Client: The site I'm looking at features a phenylalanine on a helix, beside a set of strands. The target is a DUF2969 domain-containing protein from Paucilactobacillus: MSKKDKNIEVEIAEAVKDGKQVQQVLIGKNIVGEVKNSDGKFTAILTDGEEFNVHSFDEGIEVLLQQYHLHQG

My starting antibody Fv is: VH: DVQLQESGPSLVKPSQTLSLTCSVTGDSVTEYLWSWIRKFPGNRLEYMGFVDGSGDTYYNPSLKSRISITRDTSKNQYYLDLNSVTTEDTATYYCANQTYGYWGQGTLVTVSA VL: DIVLTQSPATLSVTPGNSVSLSCRASQSIDSFLHWYQQKSHESPRLLIKYAKYKESGIPSRFSGSGSGTDFTLSINSVETEDFGMYFCQQSFQLISTFGGGTKLEIK

This is the structural model for those sequences.
Amino acid sequence: MSKKDKNIEVEIAEAVKDGKQVQQVLIGKNIVGEVKNSDGKFTAILTDGEEFNVHSFDEGIEVLLQQYHLHQG
Amino acid sequence: DVQLQESGPSLVKPSQTLSLTCSVTGDSVTEYLWSWIRKFPGNRLEYMGFVDGSGDTYYNPSLKSRISITRDTSKNQYYLDLNSVTTEDTATYYCANQTYGYWGQGTLVTVSA
Amino acid sequence: DIVLTQSPATLSVTPGNSVSLSCRASQSIDSFLHWYQQKSHESPRLLIKYAKYKESGIPSRFSGSGSGTDFTLSINSVETEDFGMYFCQQSFQLISTFGGGTKLEIK
Repeated sequence: MSKKDKNIEVEIAEAVKDGKQVQQVLIGKNIVGEVKNSDGKFTAILTDGEEFNVHSFDEGIEVLLQQYHLHQG
Repeated sequence: DVQLQESGPSLVKPSQTLSLTCSVTGDSVTEYLWSWIRKFPGNRLEYMGFVDGSGDTYYNPSLKSRISITRDTSKNQYYLDLNSVTTEDTATYYCANQTYGYWGQGTLVTVSA
Repeated sequence: DIVLTQSPATLSVTPGNSVSLSCRASQSIDSFLHWYQQKSHESPRLLIKYAKYKESGIPSRFSGSGSGTDFTLSINSVETEDFGMYFCQQSFQLISTFGGGTKLEIK
């Protein structure tokens, strides 16, 4: 399955934490994680707190979707 | 079903304070980001500032000495005060939640002697 | 400030044809680019957020693409209800900026 096919039900909600915007990622109203941008450095953060350094917002989204699918089996 | 509605005067004299209210229904002003945006004659949009879910405010530097955004969580409202207005502040003012793209209908405020 | 340059300023199209609208940023904004439609006497309506994520209820004929500095809104088979103004907005900074708009009008 291509990465392009995985964006159909992704919702993104915004918040500000410690003076920086955080983008919470949801599938079907369930939070799967967030992507944080700290001065151009992006981190994808799962709901259990596991973090992944990424190079862009899009890479962060892809990591969260991949982890979500792995946990679904 | 989130709705935003601007209210306030349509005419303000120069040097006075422009004060507007945004009434929000369908969601809480303690969630997400709640903005004020204005559209000048000629279709130029300017982002003025926002209040976040915790009540912290962030302002456009071009307005920082004149702008104040506040909220009343019990009324589910947030407010714009813009001090010392001039005719250059004539615009349509919108309140908005940018996360889900909910905007009020806008209110034209004319600054004139 | 990050300047967003939209082109063309006016785009005339016959219903049924497809169009592409451009938004170019003065510096990289990653994917922090959003598209709005505004019809006469209406408030803006969010179409696409973060370059490519279509908002709920937006017709499938709308799509967005791009990252970095060059972004495109595509409308396949334009319908009469699509005519109006289109604006891009960047949210890479906490305080956003908007493009100058593209007017989509009937040919």

Consultant: That is target Phe57, numbering sequentially along each chain rather than by an antibody scheme. The light chain surrounds it, while the heavy chain meets target Ala13, Glu14 and Val16. All structures and binding effects here are computed predictions, not measurements.

Client: Does heavy-chain Tyr58Met/light-chain Ser31Asn hurt binding?

Consultant: Yes, predicted binding falls sharply. Light-chain Ser31 hydrogen-bonds to target Asp58, whereas heavy-chain Tyr58 only grazes target Val16 and Gly19. The mutant cannot be placed reliably. Disturbing that hydrogen bond may matter, but either edit could be responsible.

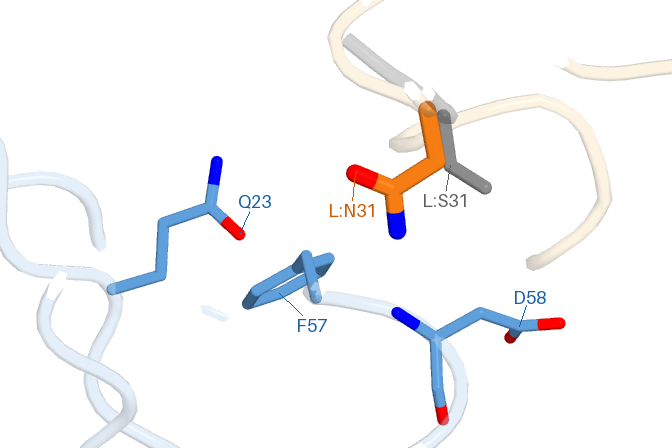
Light-chain Ser31Asn near target Gln23, Phe57 and Asp58, with the old side chain gray, the new orange and the target blue. These views use one predicted model apiece and draw its polar contacts as dashes; the text goes by what most predictions agree on, which may be fewer bonds.

Client: Should light-chain Ser31Tyr/Ser91Ala be avoided?

Consultant: Yes, modelled binding drops steeply, leaving no dependable arrangement. Light-chain Ser91 merely brushes target Glu14 and Gln21. A bulky tyrosine may not fit where light-chain Ser31 meets target Asp58.

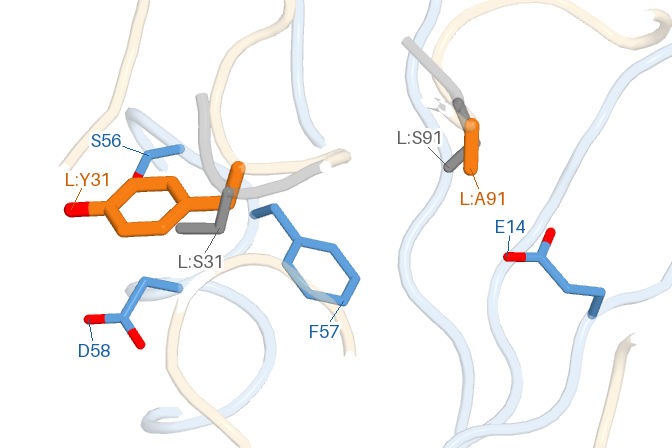
Light-chain Ser31Tyr/Ser91Ala with target Glu14, Ser56, Phe57 and Asp58.

Client: Should light-chain Tyr50Arg/Tyr53Ile go into the affinity-maturation round?

Consultant: No; it seems to undermine predicted binding severely. Light-chain Tyr50 lies against target Ile12, Glu14, Gln23 and Phe57, hydrogen-bonding to that glutamate, while light-chain Tyr53 covers target Val10 and Ile12. The new contacts are uncertain, but this partly hydrophobic patch probably suits flat rings.

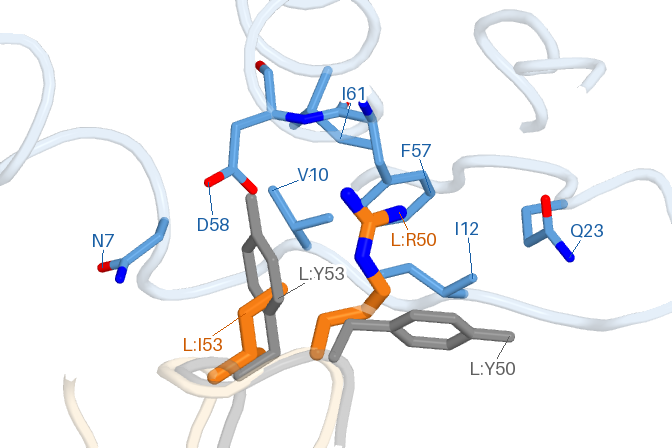
Light-chain Tyr50Arg/Tyr53Ile overlaid on the earlier pose, near target Val10, Ile12 and Phe57.

Client: Is light-chain Tyr50Val/Ser91Asp stronger or weaker than the running best?

Consultant: Much weaker in the prediction, with no credible placement. Valine lacks tyrosine's reach and hydroxyl, and the aspartate might repel target Glu14.

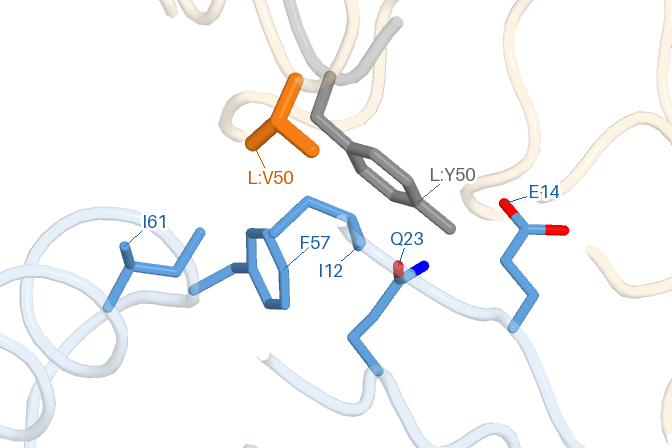
Light-chain Tyr50Val among target Ile12, Glu14, Gln23 and Phe57.

Client: Does light-chain Phe32Asp/Lys52Val hurt binding?

Consultant: Yes, the computed loss is large and the docking unclear. Light-chain Phe32 rests on target Gln23, Phe42 and Phe57, a largely aromatic surface that a small, charged aspartate probably suits poorly. Light-chain Lys52 only skims target Asp58.

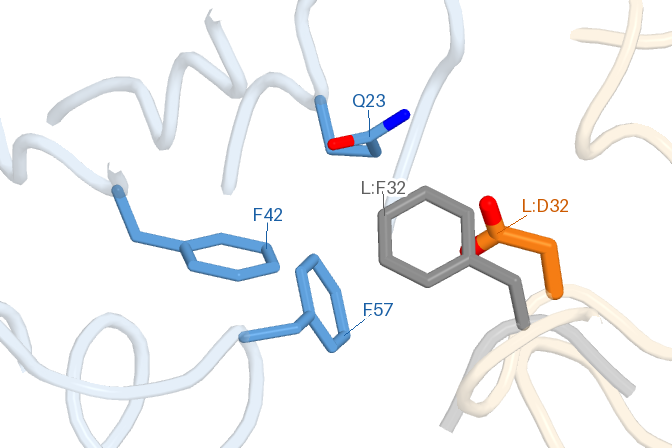
Light-chain Phe32Asp beside target Gln23, Phe42 and Phe57.

Client: Should heavy-chain Tyr32Asp/Asp56Asn be avoided?

Consultant: No, it boosts predicted binding and becomes the running best. Heavy-chain position 32 trades packing on target Ala13 for a faint touch on target Glu14, and heavy-chain position 56 has no lasting contact either way. Heavy-chain Gln98 now leans on that glutamate, so the benefit may be indirect.

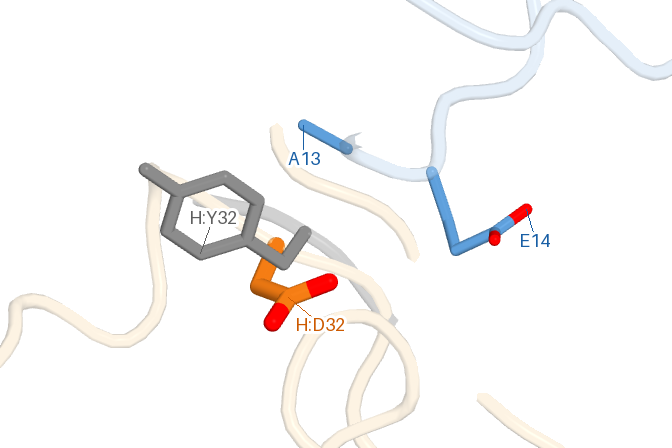
Heavy-chain Tyr32Asp beside target Ala13 and Glu14.

Client: Should light-chain Tyr50Arg/Leu94Val go into the maturation round?

Consultant: No; expected binding is far poorer, and the complex is unresolved. Arginine could in principle pair with target Glu14, but may not replace a ring that now hydrogen-bonds to target Gln23 too. Shortening light-chain Leu94 could also loosen its contact with target Gln21.

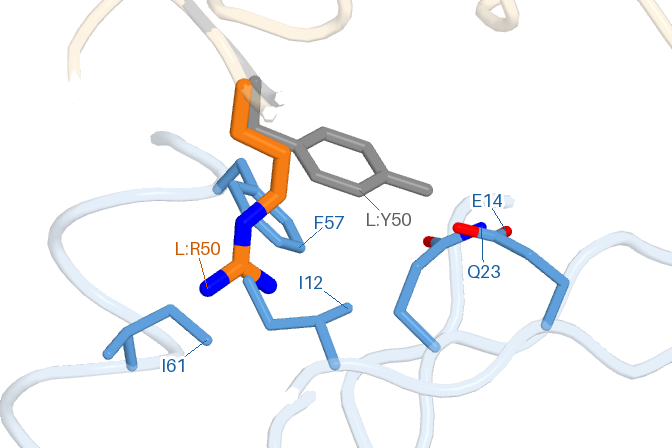
Light-chain Tyr50Arg overlaid on the earlier pose, near target Glu14, Gln23 and Phe57.

Client: Is heavy-chain Phe50Glu/light-chain Asp30Thr stronger or weaker than the running best?

Consultant: Weaker, as modelled, and it sits differently. Heavy-chain Phe50 covers target Val16, while light-chain Asp30 meets target Phe42 and Ser56 and hydrogen-bonds to the backbone of target Phe57. Neither replacement holds a contact, so both losses may contribute.

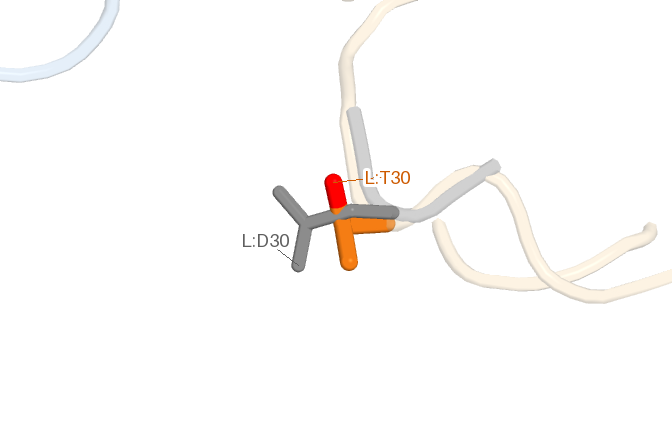
Light-chain Asp30Thr, with the old binder overlaid on the new pose and no target residue close enough to draw.

Client: Does heavy-chain Ser54Glu/light-chain Ala51Val hurt binding?

Consultant: No, it is predicted to help, and both edits carry forward. Neither position touches the target steadily, before or after. Light-chain Ser31 gains packing against target Phe57, though the contacts don't explain how.

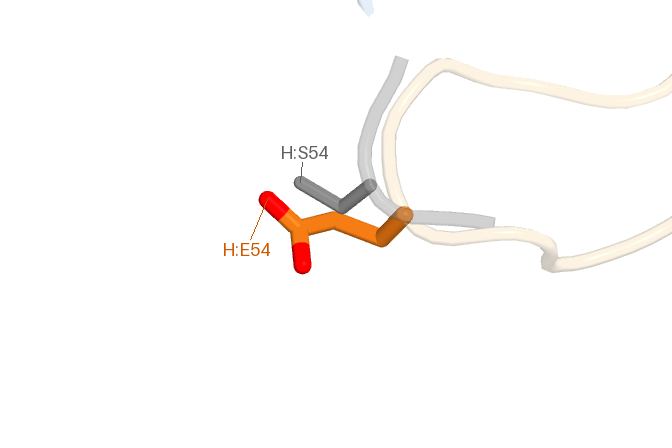
Heavy-chain Ser54Glu, with no target residue close enough to draw.

Client: Should heavy-chain Tyr58Arg/Thr99Ser be avoided?

Consultant: Yes, computed binding drops heavily, with no trustworthy pose. Heavy-chain Thr99 sits on target Ala13 and hydrogen-bonds to the backbone of target Glu14. Serine keeps the hydroxyl but loses a methyl that may steady it. The arginine, replacing a marginal contact, could also be responsible.

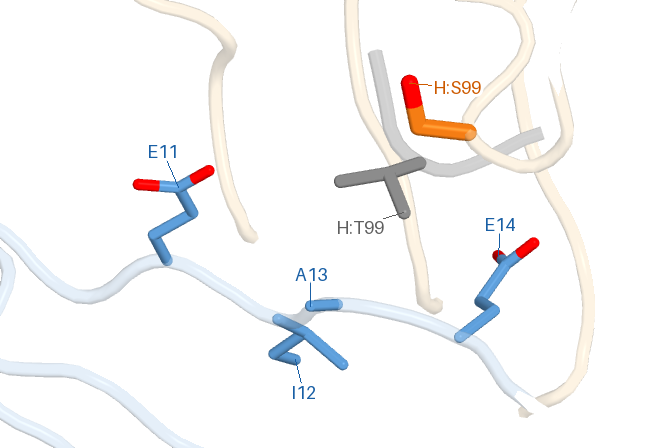
Heavy-chain Thr99Ser alongside target Glu11, Ile12, Ala13 and Glu14.

Client: Should heavy-chain Asp52Tyr/light-chain Tyr50Arg go into the maturation round?

Consultant: No; predicted binding suffers badly, and no placement is convincing. Heavy-chain Asp52 contacts target Val16, where tyrosine might crowd. Light-chain Tyr50Arg has now fared poorly with three different partners, making it the likelier cause.

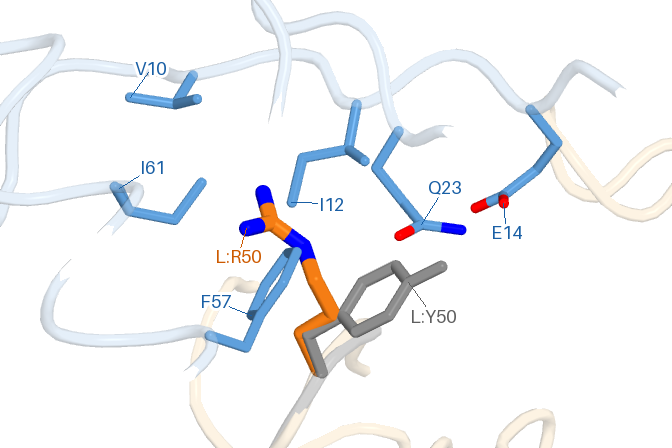
Light-chain Tyr50Arg overlaid on the earlier pose, among target Ile12, Glu14, Gln23 and Phe57.

Client: Is light-chain Tyr50Asp/Phe92His stronger or weaker than the running best?

Consultant: Far weaker by prediction, with its contacts undetermined. Aspartate removes the ring and plausibly repels target Glu14. Light-chain Phe92 has only a glancing contact with target Asn37 to lose.

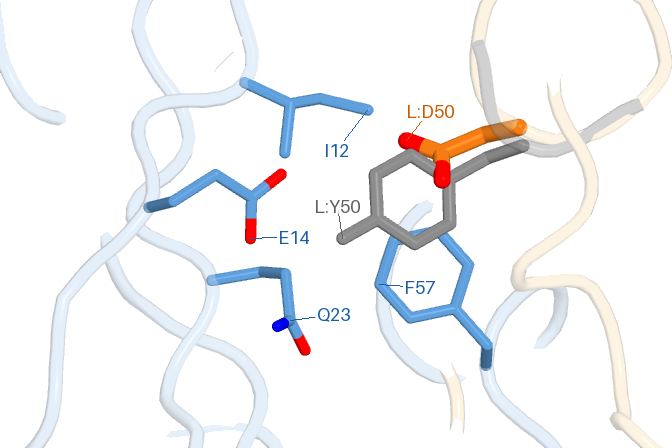
Light-chain Tyr50Asp overlaid on the earlier pose, among target Ile12, Glu14, Gln23 and Phe57.

Client: Does light-chain Tyr50Gln/Phe92Asn hurt binding?

Consultant: Yes, it hurts modelled binding. Glutamine still meets target Ile12 and Phe57 and hydrogen-bonds to target Gln23, but loses target Glu14, suggesting that a neutral amide only partly replaces tyrosine. The asparagine just grazes target Gln21 and Asn37. Elsewhere, light-chain Asp30 lets go of target Ser56 and Phe57, and heavy-chain Tyr100 loses a hydrogen bond to target Glu11.

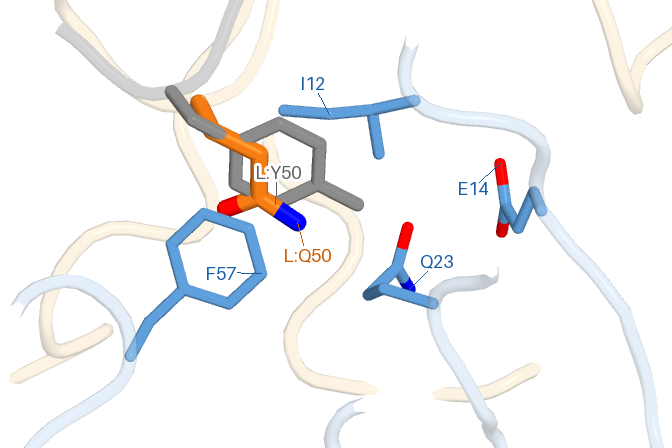
Light-chain Tyr50Gln among target Ile12, Glu14, Gln23 and Phe57.

Client: Should heavy-chain Tyr100Glu/light-chain Glu55Val be avoided?

Consultant: No, it boosts expected binding and becomes the running best. Heavy-chain position 100 gives up its packing and hydrogen bond with target Glu11, and light-chain position 55 has no stable contact in either form. Light-chain Phe32 newly reaches target Asn37, which explains the gain only partly, if at all.

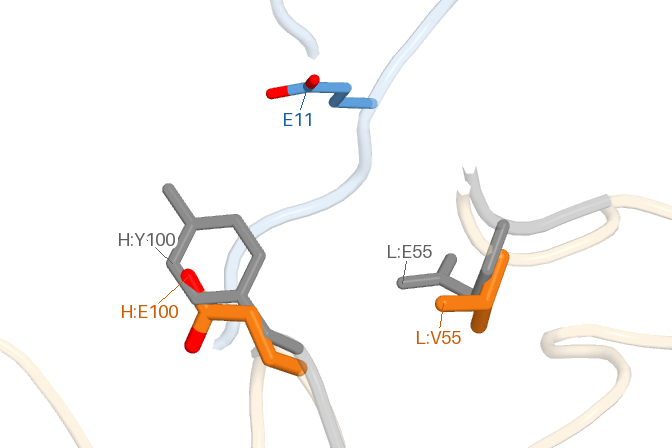
Heavy-chain Tyr100Glu/light-chain Glu55Val with target Glu11.

Client: Should heavy-chain Phe50Trp/light-chain Ser31Gly go into the maturation round?

Consultant: No; it seems to undermine predicted binding. Tryptophan keeps target Val16 and adds target Gln21, but glycine loses target Phe57. Heavy-chain Asp52 gains target Val16, and light-chain Tyr53 gains target Asp58 and Ile61. However, light-chain Phe32 leaves target Gln23 and Asn37, and light-chain Ser91 loses its backbone hydrogen bond to target Gln21. The losses apparently outweigh the gains.

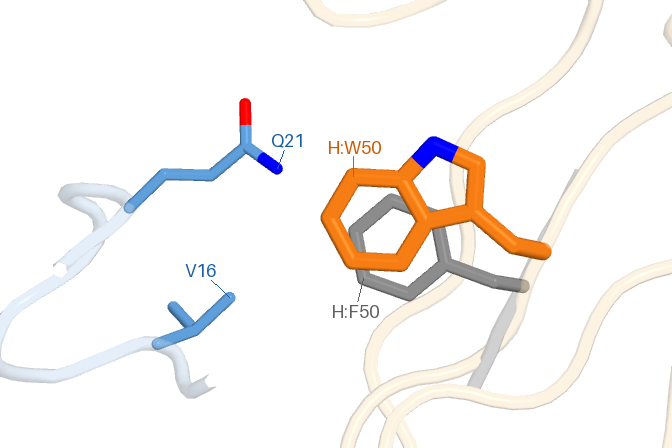
Heavy-chain Phe50Trp beside target Val16 and Gln21.

Client: Which design comes out best overall?

Consultant: The one carrying heavy-chain Tyr32Asp/Ser54Glu/Asp56Asn/Tyr100Glu and light-chain Ala51Val/Glu55Val. It is predicted to bind far better than the start, with a confidently modelled interface: VH: DVQLQESGPSLVKPSQTLSLTCSVTGDSVTEDLWSWIRKFPGNRLEYMGFVDGEGNTYYNPSLKSRISITRDTSKNQYYLDLNSVTTEDTATYYCANQTEGYWGQGTLVTVSA VL: DIVLTQSPATLSVTPGNSVSLSCRASQSIDSFLHWYQQKSHESPRLLIKYVKYKVSGIPSRFSGSGSGTDFTLSINSVETEDFGMYFCQQSFQLISTFGGGTKLEIK

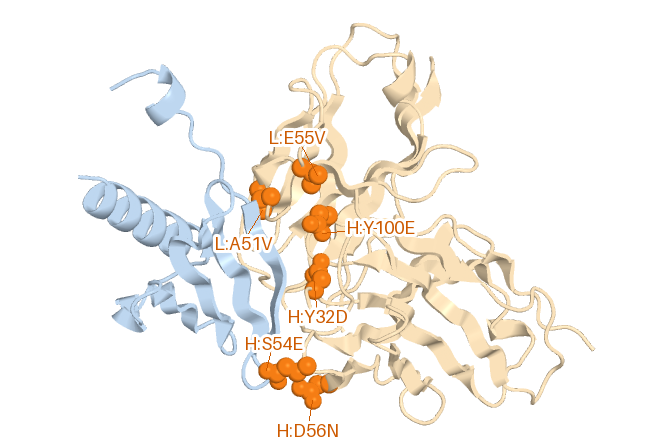
The final complex, target pale blue and binder pale orange, with side chains that differ from the start as orange spheres.

Client: What does this target want from a binder?

Consultant: The predictions favor an aromatic core. Light-chain Tyr50 supplies a ring for target Ile12 and Phe57 and hydrogen bonds for target Glu14 and Gln23. Light-chain Phe32 covers target Phe42 and Phe57, and light-chain Tyr53 covers target Val10 and Ile12.

Around it, they favor small polar side chains: light-chain Asp30 and Ser31 at target Phe57, and heavy-chain Thr99 at the backbone of target Glu14. Light-chain Lys49 forms a salt bridge with that glutamate, while hydrophobic heavy-chain Leu33 and Phe50 cover target Val16.

They argue against replacing light-chain Tyr50 or Ser31, or putting acids in place of light-chain Phe32 or heavy-chain Phe50. The predicted gains come from peripheral positions, with the core left intact. Since every edit comes paired with another, individual contributions remain inferences.